# Refining a Nanobody Against a DUF4426 Domain: A Worked Example

The target is a DUF4426 domain-containing protein from Gammaproteobacteria; the sequence used here may be one domain of it. The binder is a nanobody, a single antibody domain of 112 residues that reaches its target mainly through three loops, CDR1 to CDR3. Both the complex structures and the verdicts on binding in this example are computed, from predicted models and the scores given to their interfaces; nothing was measured.

Target sequence: MNPAPVTRKLAGVMLALVLCQFGQAEQSVEVGGYTVHYSVVPSTFLQPSVAARHNIVRANNRAVITIAARHERSMKPPSQISGSFTNLLSQKIALEFKQIVEGDARYFIAAFLYTSEEPLTFRIQLHLADGPKSVTFKQAVYAL

Starting design: EVQLVESGGGLVQAGGSLRLSCVASGIDVEETMMAWYRQPPGNERDWVATIFDALTYYADSVKGRFTVSRDNAKNTLYLQMNSLEPEDTATYYCWDSEGNIWGQGTLVTVSS

A model of the two together, with the target as the first chain:
């Protein structure tokens, strides 16, 4: 198995768990020559050691969004990220991302509170080599 | 409602300087990712510079000549443009990530 560093770490914790339950649990979109992989899972899906290492609270009312962006020909990761989501009541909640480095894996993670299984509309801004790019997707947090 | 109003454009000779301003309302410039873009005549809109959380990023074509900054008390984003070249001629736009909105633009013309 020859995974990219970010894919291996994400796959070792997040993708392995998600792939075992859903073939489509990890989603992706193409933007600015990058493939942006995202997942939105309950915080209790994280291994306790990973959550503790990164100060992520595991609780039934908390979820995490994970973002990894890869370019086929470039090793440059996104230099910055920001984002938010809106719920069905049009309430906008900002996401506080932090970069996670685990061995060779580099990805962004944000924890947030949620109270229902309603679809959320995520708006993510990634700072790529040619400036910020917008990625929008709809995703619900489901128990796996 | 988010509004962005650019100003400070004009005609300037090559080698000259200009300072652009973008006054924002409905958002805090301190708490959002903000950027300058430019659209040369007959061309696509190009990224110029970004500021977020005290970090700044520049397109290679302007690095060392342009400086993005902000004044949080005035809720204003700035672009200081030095050593201007004719290829810097464009309409300059302010953008913010929260509203995903553009200002009306301010025209910069650099003559040789």
């Amino acid at each position: 198995m020859n995974p990219a560093p970010v894919t291996r770490k994400l796959a070792g914790v997040m993708l392995a768990l998600v792939l075992c339950q859903f073939g489509q649990a990890e989603q992706s979109v193409e933007v600015g020559g990058y493939t942006v992989h995202y997942s939105v899972v309950p915080s209790t899906f994280l291994q306790p050691s990973v959550a503790a290492r990164h100060n992520i609270v595991r609780a039934n009312n908390r979820a995490v969004i994970t973002i990894a962006a890869r370019h086929e020909r470039s090793m440059k990761p996104p230099s910055q990220i920001s984002g938010s989501f809106t719920n069905l009541l049009s309430q906008k909640i900002a996401l506080e991302f932090k970069q996670i480095v685990e061995g060779d894996a580099r990805y962004f993670i944000a924890a947030f509170l949620y109270t229902s299984e309603e679809p959320l509309t995520f708006r993510i801004q990634l700072h790529l080599a040619d400036g910020p790019k917008s990625v929008t997707f709809k995703q619900a947090v489901y128990a796996l | 409602e988010v509004q962005l109003v650019e100003s400070g454009g004009g005609l300037v000779q090559a080698g000259g300087s200009l300072r652009l301003s973008c006054v924002a309302s409905g958002i805090d410039v301190e708490e959002t990712m903000m950027a300058w873009y430019r659209q040369p005549p007959g061309n696509e809109r190009d990224w110029v510079a970004t500021i977020f959380d005290a970090l700044t990023y520049y397109a290679d074509s302007v690095k060392g000549r342009f400086t993005v900054s902000r004044d949080n008390a005035k809720n204003t984003l700035y672009l200081q443009m030095n050593s201007l070249e004719p290829e810097d001629t464009a309409t300059y736009y302010c953008w913010d990530s929260e509203g995903n909105i553009w200002g009306q633009g301010t025209l910069v013309t650099v003559s040789s």

Residues are numbered sequentially along each chain, so binder positions do not follow an antibody numbering scheme.

In its modelled pose, the starting design lies across target strands that include Gln80, Ser82, Lys92, Gln125, His127 and Pro132, and reaches the loop residues Asp130 and Gly131. From CDR2, Thr50 hydrogen-bonds to His127 and packs against it, Phe52 covers Gln80 and Ser82, and Tyr57 also leans on His127. Two framework residues join in: Tyr37 hydrogen-bonds to the backbone of Pro132, and Trp47 spreads over His127, Asp130, Gly131 and Pro132. Met33 of CDR1 rests on Gln80. In CDR3, Trp95 meets Pro132, Ser97 meets Gln125, and Glu98 forms a salt bridge with Lys92.

Each step below tests one mutation, or two together, on the working design, meaning the best design so far. A mutation is carried forward only if the result outscores that design.

## Step 1: T50R

Thr50 sits in CDR2, facing target His127, which it contacts through both a hydrogen bond and packing. The mutation replaces this small, polar side chain with a long, positively charged one.

T50R is predicted to be severely damaging, and the working design stays as it was. The model no longer settles on a reliable placement for the complex, so no new contacts can be read from it. A likely reason is size: arginine is much bulkier than threonine at a position that is already in close contact.

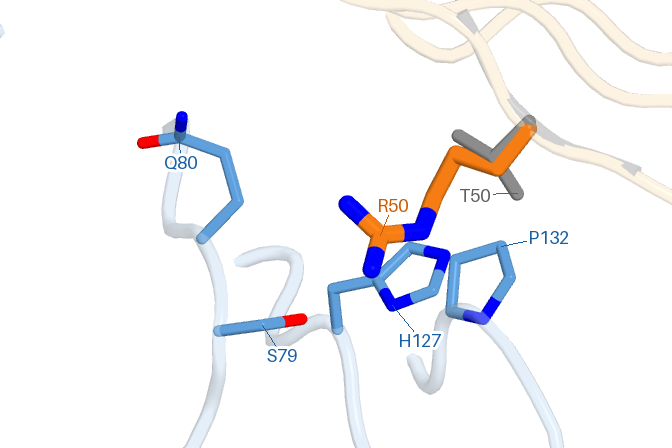
Close-up of T50R, laid onto the earlier design's pose, with the old side chain in gray, the new one in orange and target residues Ser79, Gln80, His127 and Pro132 in blue. Dashes in these pictures mark polar contacts in a single prediction; the text goes by what most predictions agree on, which may be fewer bonds.

## Step 2: E98W

Glu98, in CDR3, makes a salt bridge with target Lys92. The mutation gives up that charge pairing for a large aromatic side chain.

The change is superior by the score, and E98W enters the working design. Trp98 packs against Lys92 and Ala94, while its own backbone hydrogen-bonds to Lys92. The broad nonpolar surface of tryptophan probably makes up for the lost salt bridge by covering more of the target.

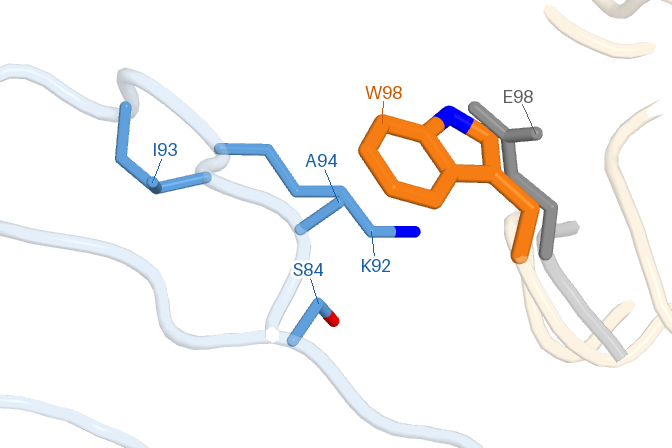
Close-up of E98W, showing target residues Ser84, Lys92, Ile93 and Ala94.

## Step 3: F52N

Phe52, in CDR2, packs against target Gln80 and Ser82. The mutation puts a smaller, polar asparagine in its place.

By a wide margin, the calculation disfavors F52N, and Phe52 is kept. Asn52 makes only marginal contact with Gln80 and Ser82. Elsewhere, the binder's Ala35 now touches Pro132 and its Trp95 touches Lys133 and Ser134, but the backbone hydrogen bond from Trp98 to Lys92 is gone. The loss of aromatic surface at position 52 plausibly weakens the predicted interface, and the gains elsewhere do not compensate.

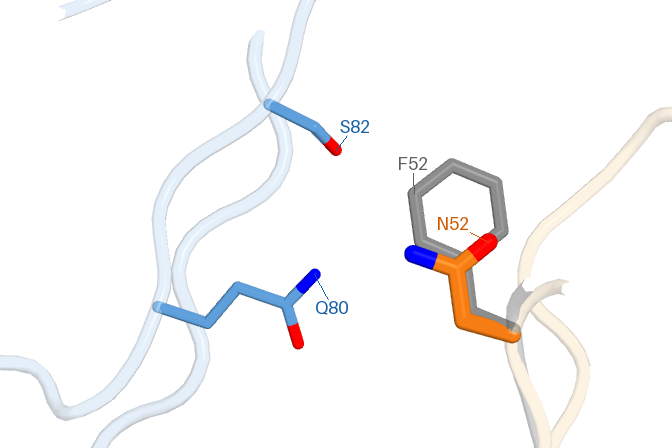
Close-up of F52N, with the old binder laid onto the new pose and target residues Gln80 and Ser82 shown.

## Step 4: L55E

Leu55 lies at the edge of the CDR2 contact, just grazing target Gln80. The mutation exchanges a greasy side chain for a negatively charged one.

L55E is predicted to be advantageous, and it joins E98W in the working design. Yet Glu55 grazes Gln80 much as Leu55 did, with no new partner. The contacts therefore do not explain the gain.

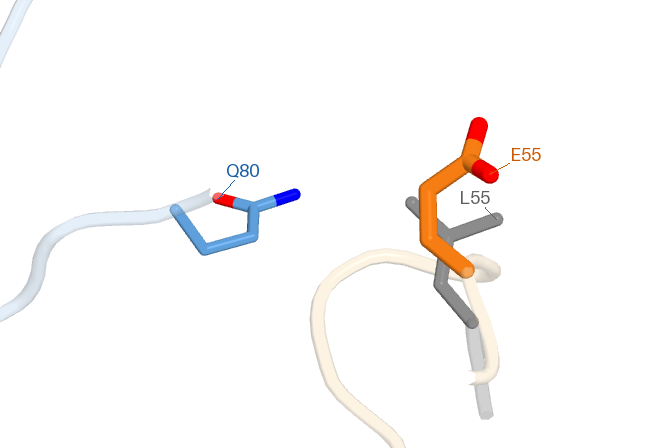
Close-up of L55E, with target residue Gln80 shown.

## Step 5: G99F

Gly99, in CDR3, has no side chain and comes only marginally close to target Lys92. The mutation adds a large aromatic ring beside Trp98.

G99F is inferior by the score, plainly though not drastically, so glycine remains. Phe99 still makes only slight contact with Lys92. The added bulk appears to bring no useful contact, although this alone does not show why the score falls.

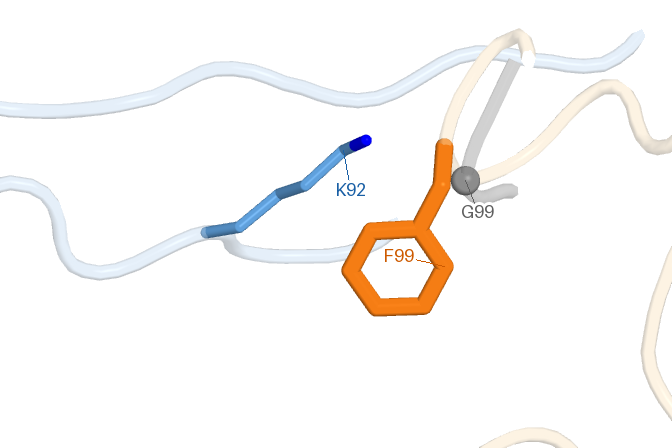
Close-up of G99F, with target residue Lys92 shown.

## Step 6: F52Y

This mutation returns to Phe52 and its packing on target Gln80 and Ser82. Tyrosine keeps the aromatic ring and adds a hydroxyl group.

F52Y is predicted to be tolerated: the score is about the same, and the working design keeps Phe52. Tyr52 packs on the same two residues, Gln80 and Ser82. The shared ring is the likely reason for the similar result, with the hydroxyl bringing no new listed contact.

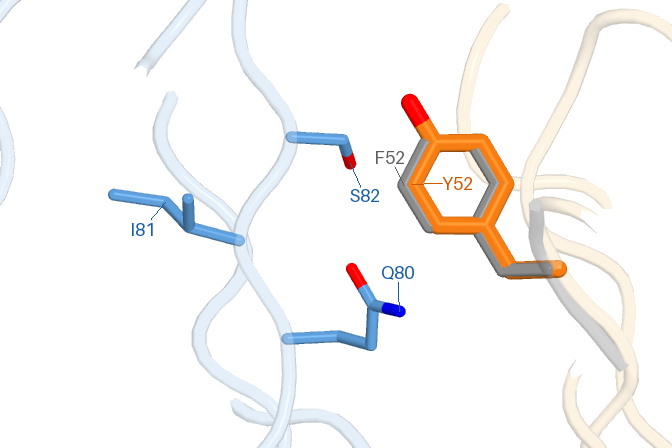
Close-up of F52Y, showing target residues Gln80, Ile81 and Ser82.

## Step 7: T50Q/N100L

Two mutations are made together. Thr50 still hydrogen-bonds to target His127 and packs on it; glutamine would keep the polarity but lengthen the side chain. Asn100, in CDR3, hydrogen-bonds to target Arg123 and packs on it; leucine would keep packing surface but remove the polar group.

The calculation strongly disfavors the pair, and neither mutation is carried forward. The modelled complex loses its dependable pose, leaving no contacts to compare. Extra length at position 50 and lost polarity at position 100 could each contribute, but this step cannot separate them.

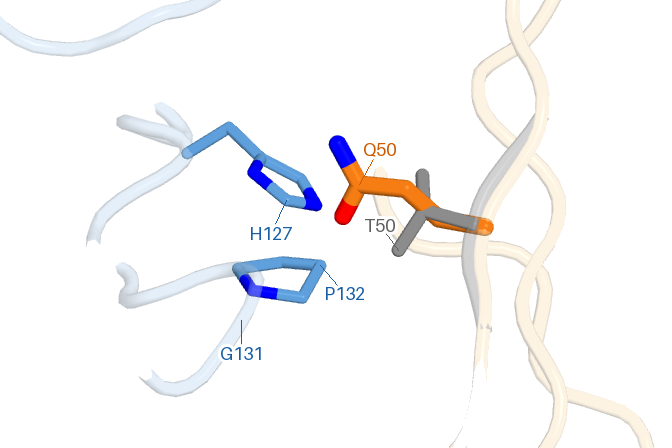
Close-up of T50Q, laid onto the earlier design's pose, with target residues His127, Gly131 and Pro132 shown.

## Step 8: F52H/Y57R

Both mutations fall in CDR2. Phe52 packs on target Gln80 and Ser82. Tyr57, in the working design, packs on Ser79, Gln80 and His127 and hydrogen-bonds to Gln80. Histidine offers a smaller, more polar ring at position 52, and arginine a positive charge in place of the aromatic ring at position 57.

Together they are far inferior by the score, and both original residues stay. His52 makes only faint contact with Gln80 and Ser82, and Arg57 retains packing on His127 alone. Met33 gains contact with Gln125, Ala35 with Pro132, and Tyr37 hydrogen-bonds to the Pro132 backbone. Against that, Trp95 loses Gln125, and Trp98 loses both its backbone hydrogen bond to Lys92 and its packing on Ala94. Reduced aromatic contact in CDR2 is a reasonable explanation, but the blame cannot be divided between the two mutations.

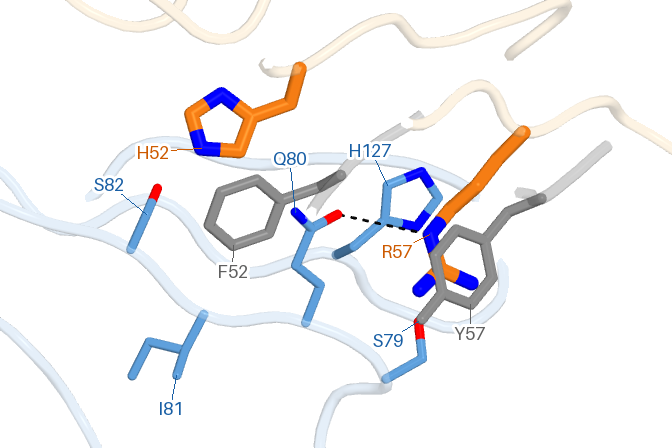
Close-up of F52H and Y57R, showing target residues Ser79, Gln80, Ile81, Ser82 and His127.

## Step 9: D28T

Asp28, in CDR1, has no steady contact with the target. The mutation swaps its negative charge for a neutral, polar side chain.

The score hardly moves. D28T is tolerated in the prediction but offers no advantage, so Asp28 stays. Thr28 has no steady target contact either, which fits a position outside the modelled interface.

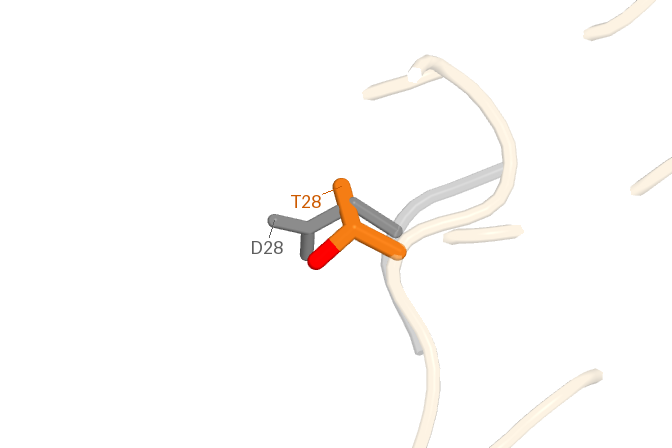
Close-up of D28T, where no target residue is near enough to be drawn.

## Step 10: D53S/N100E

Asp53, in CDR2, only skims target Gln80, while Asn100, in CDR3, hydrogen-bonds to target Arg123 and packs on it. The first mutation replaces a negative charge with a small polar group; the second introduces a negative charge opposite Arg123.

The pair is favored by the calculation, and both mutations enter the working design alongside E98W and L55E. Ser53 still just skims Gln80. Glu100 forms a salt bridge with Arg123, packs on Arg123 and Gln125, and hydrogen-bonds to Gln125 and Ser134. The backbone of Ser97 also gains a hydrogen bond to Gln125. Opposite charges at Glu100 and Arg123 offer a natural reason for the gain, but D53S was never tested apart, so its share is unknown.

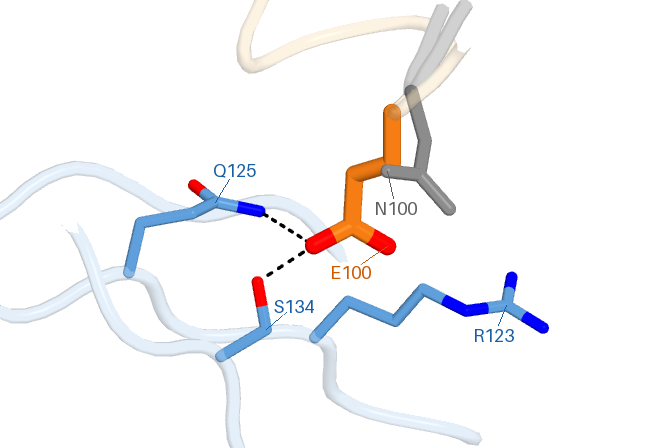
Close-up of N100E, showing target residues Arg123, Gln125 and Ser134.

## Step 11: F52P

Phe52 continues to pack on target Gln80 and Ser82. Proline is smaller, lacks an aromatic ring and restricts the backbone.

F52P is predicted to be highly damaging, and the working design is unchanged. No trustworthy pose emerges, so the fate of individual contacts is unknown. The missing aromatic ring is a plausible cause, and proline's rigidity may add to it.

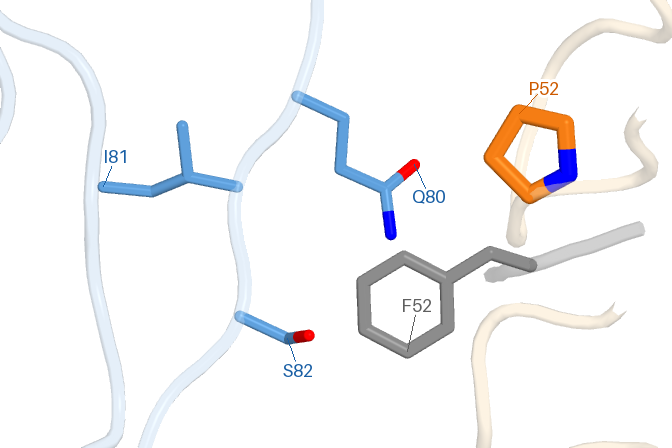
Close-up of F52P, showing target residues Gln80, Ile81 and Ser82.

## Step 12: T50E

Thr50 keeps its hydrogen bond to target His127 and its packing there. Glutamate is longer and negatively charged.

The verdict is heavily against T50E: it is far inferior by the score, and Thr50 remains. The model again fails to place the binder with confidence. As with arginine at this position, a longer, charged side chain seems poorly suited to the space threonine fills.

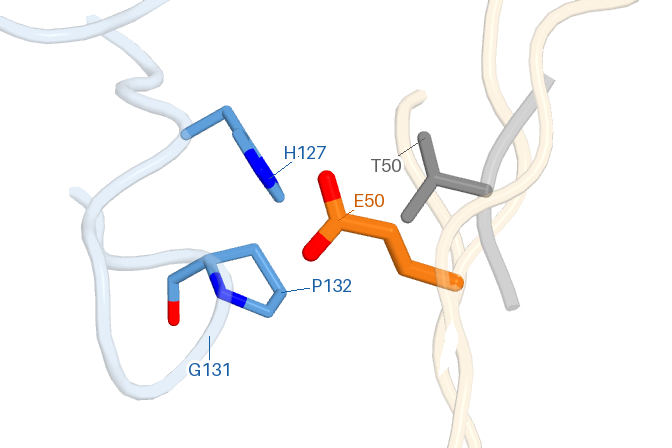
Close-up of T50E, showing target residues His127, Gly131 and Pro132.

## Step 13: G99D

Gly99 lies near target Lys92 with little contact. Aspartate places a negative charge close to that lysine.

G99D is tolerated by the calculation, scoring about level with the working design, which keeps Gly99. Asp99 does form a salt bridge with Lys92, but Trp98 loses its packing on Ile93. The gain and the loss may roughly offset each other.

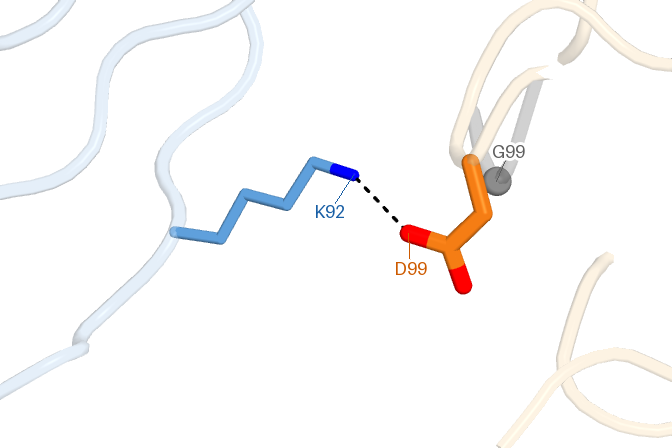
Close-up of G99D, with target residue Lys92 shown.

## Step 14: G99S

The same glycine, still only marginally in contact with target Lys92, is now replaced by serine, a small polar residue without charge.

This mutation too is predicted to be tolerated, with no real change in score, and it is not carried forward. Ser99 makes the same slight contact with Lys92 as glycine did. A side chain this small probably adds too little to matter.

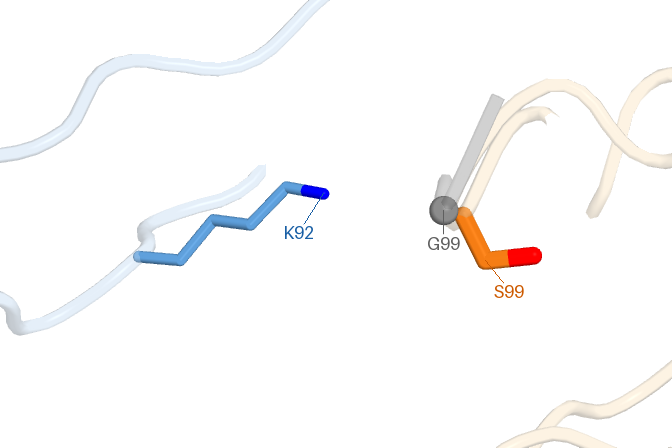
Close-up of G99S, with target residue Lys92 shown.

## Step 15: T50V/G99L

Thr50 bonds to and packs on target His127; valine is similar in size but cannot make a side-chain hydrogen bond. Gly99 barely meets target Lys92; leucine adds nonpolar bulk.

The combination is predicted to be severely damaging, and neither mutation is kept. No reliable pose remains. Losing the hydrogen bond at position 50 is one candidate cause and bulk at position 99 another, and the paired test leaves them unresolved.

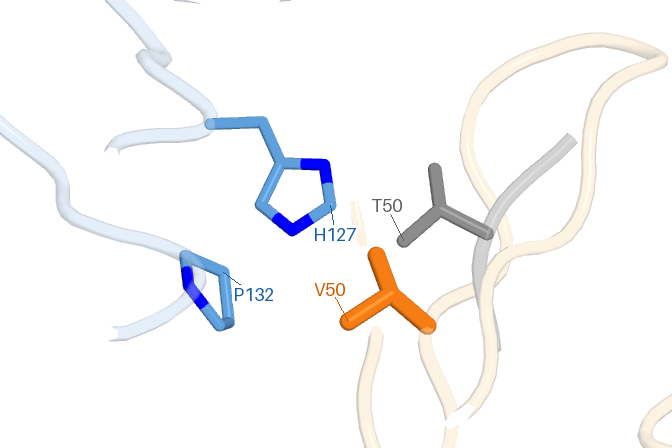
Close-up of T50V, with target residues His127 and Pro132 shown.

## The final design

The best design overall is the one reached at step 10, carrying E98W, L55E, D53S and N100E. It is far superior to the starting design by the score, and its interface is predicted with confidence, though whether it truly binds remains unknown.

Final design: EVQLVESGGGLVQAGGSLRLSCVASGIDVEETMMAWYRQPPGNERDWVATIFSAETYYADSVKGRFTVSRDNAKNTLYLQMNSLEPEDTATYYCWDSWGEIWGQGTLVTVSS

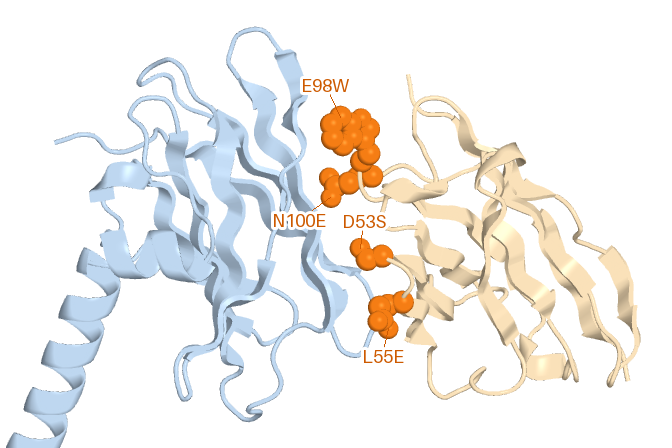
The whole final complex, with the target in pale blue, the binder in pale orange and the side chains that differ from the start as orange spheres.

## What this target wants from a binder

The predictions favor a small, polar threonine at position 50, against target His127. Arginine and glutamate each failed there alone; glutamine and valine failed only in company, so the evidence against them is weaker. Together the results suggest that both compact size and hydrogen bonding matter.

Position 52 calls for a phenylalanine or tyrosine ring over target Gln80 and Ser82. Asparagine and proline are best avoided, and histidine is doubtful, having been tested only with Y57R. That same test makes Tyr57, which touches Ser79, Gln80 and His127, worth keeping, without proving it essential.

In CDR3, a broad aromatic residue at position 98 is favored over a salt bridge to target Lys92. Next to it, position 99 accepts glycine, serine or aspartate, but phenylalanine is disfavored and leucine, tested only with T50V, is suspect. At position 100, a negatively charged glutamate suits target Arg123, Gln125 and Ser134, though its benefit was seen only together with D53S. Leucine there is questionable, since it was tried only beside T50Q.

Tyr37, Trp47 and Trp95 hold the region around target Pro132 in the model; they were never mutated, so keeping them is prudent rather than proven. Glutamate at position 55 is favored for reasons the contacts do not reveal, and position 28 appears to matter little. Overall, the predictions favor aromatic surface over Gln80, Ser82 and Lys92, a compact polar contact at His127, and negative charge facing Arg123.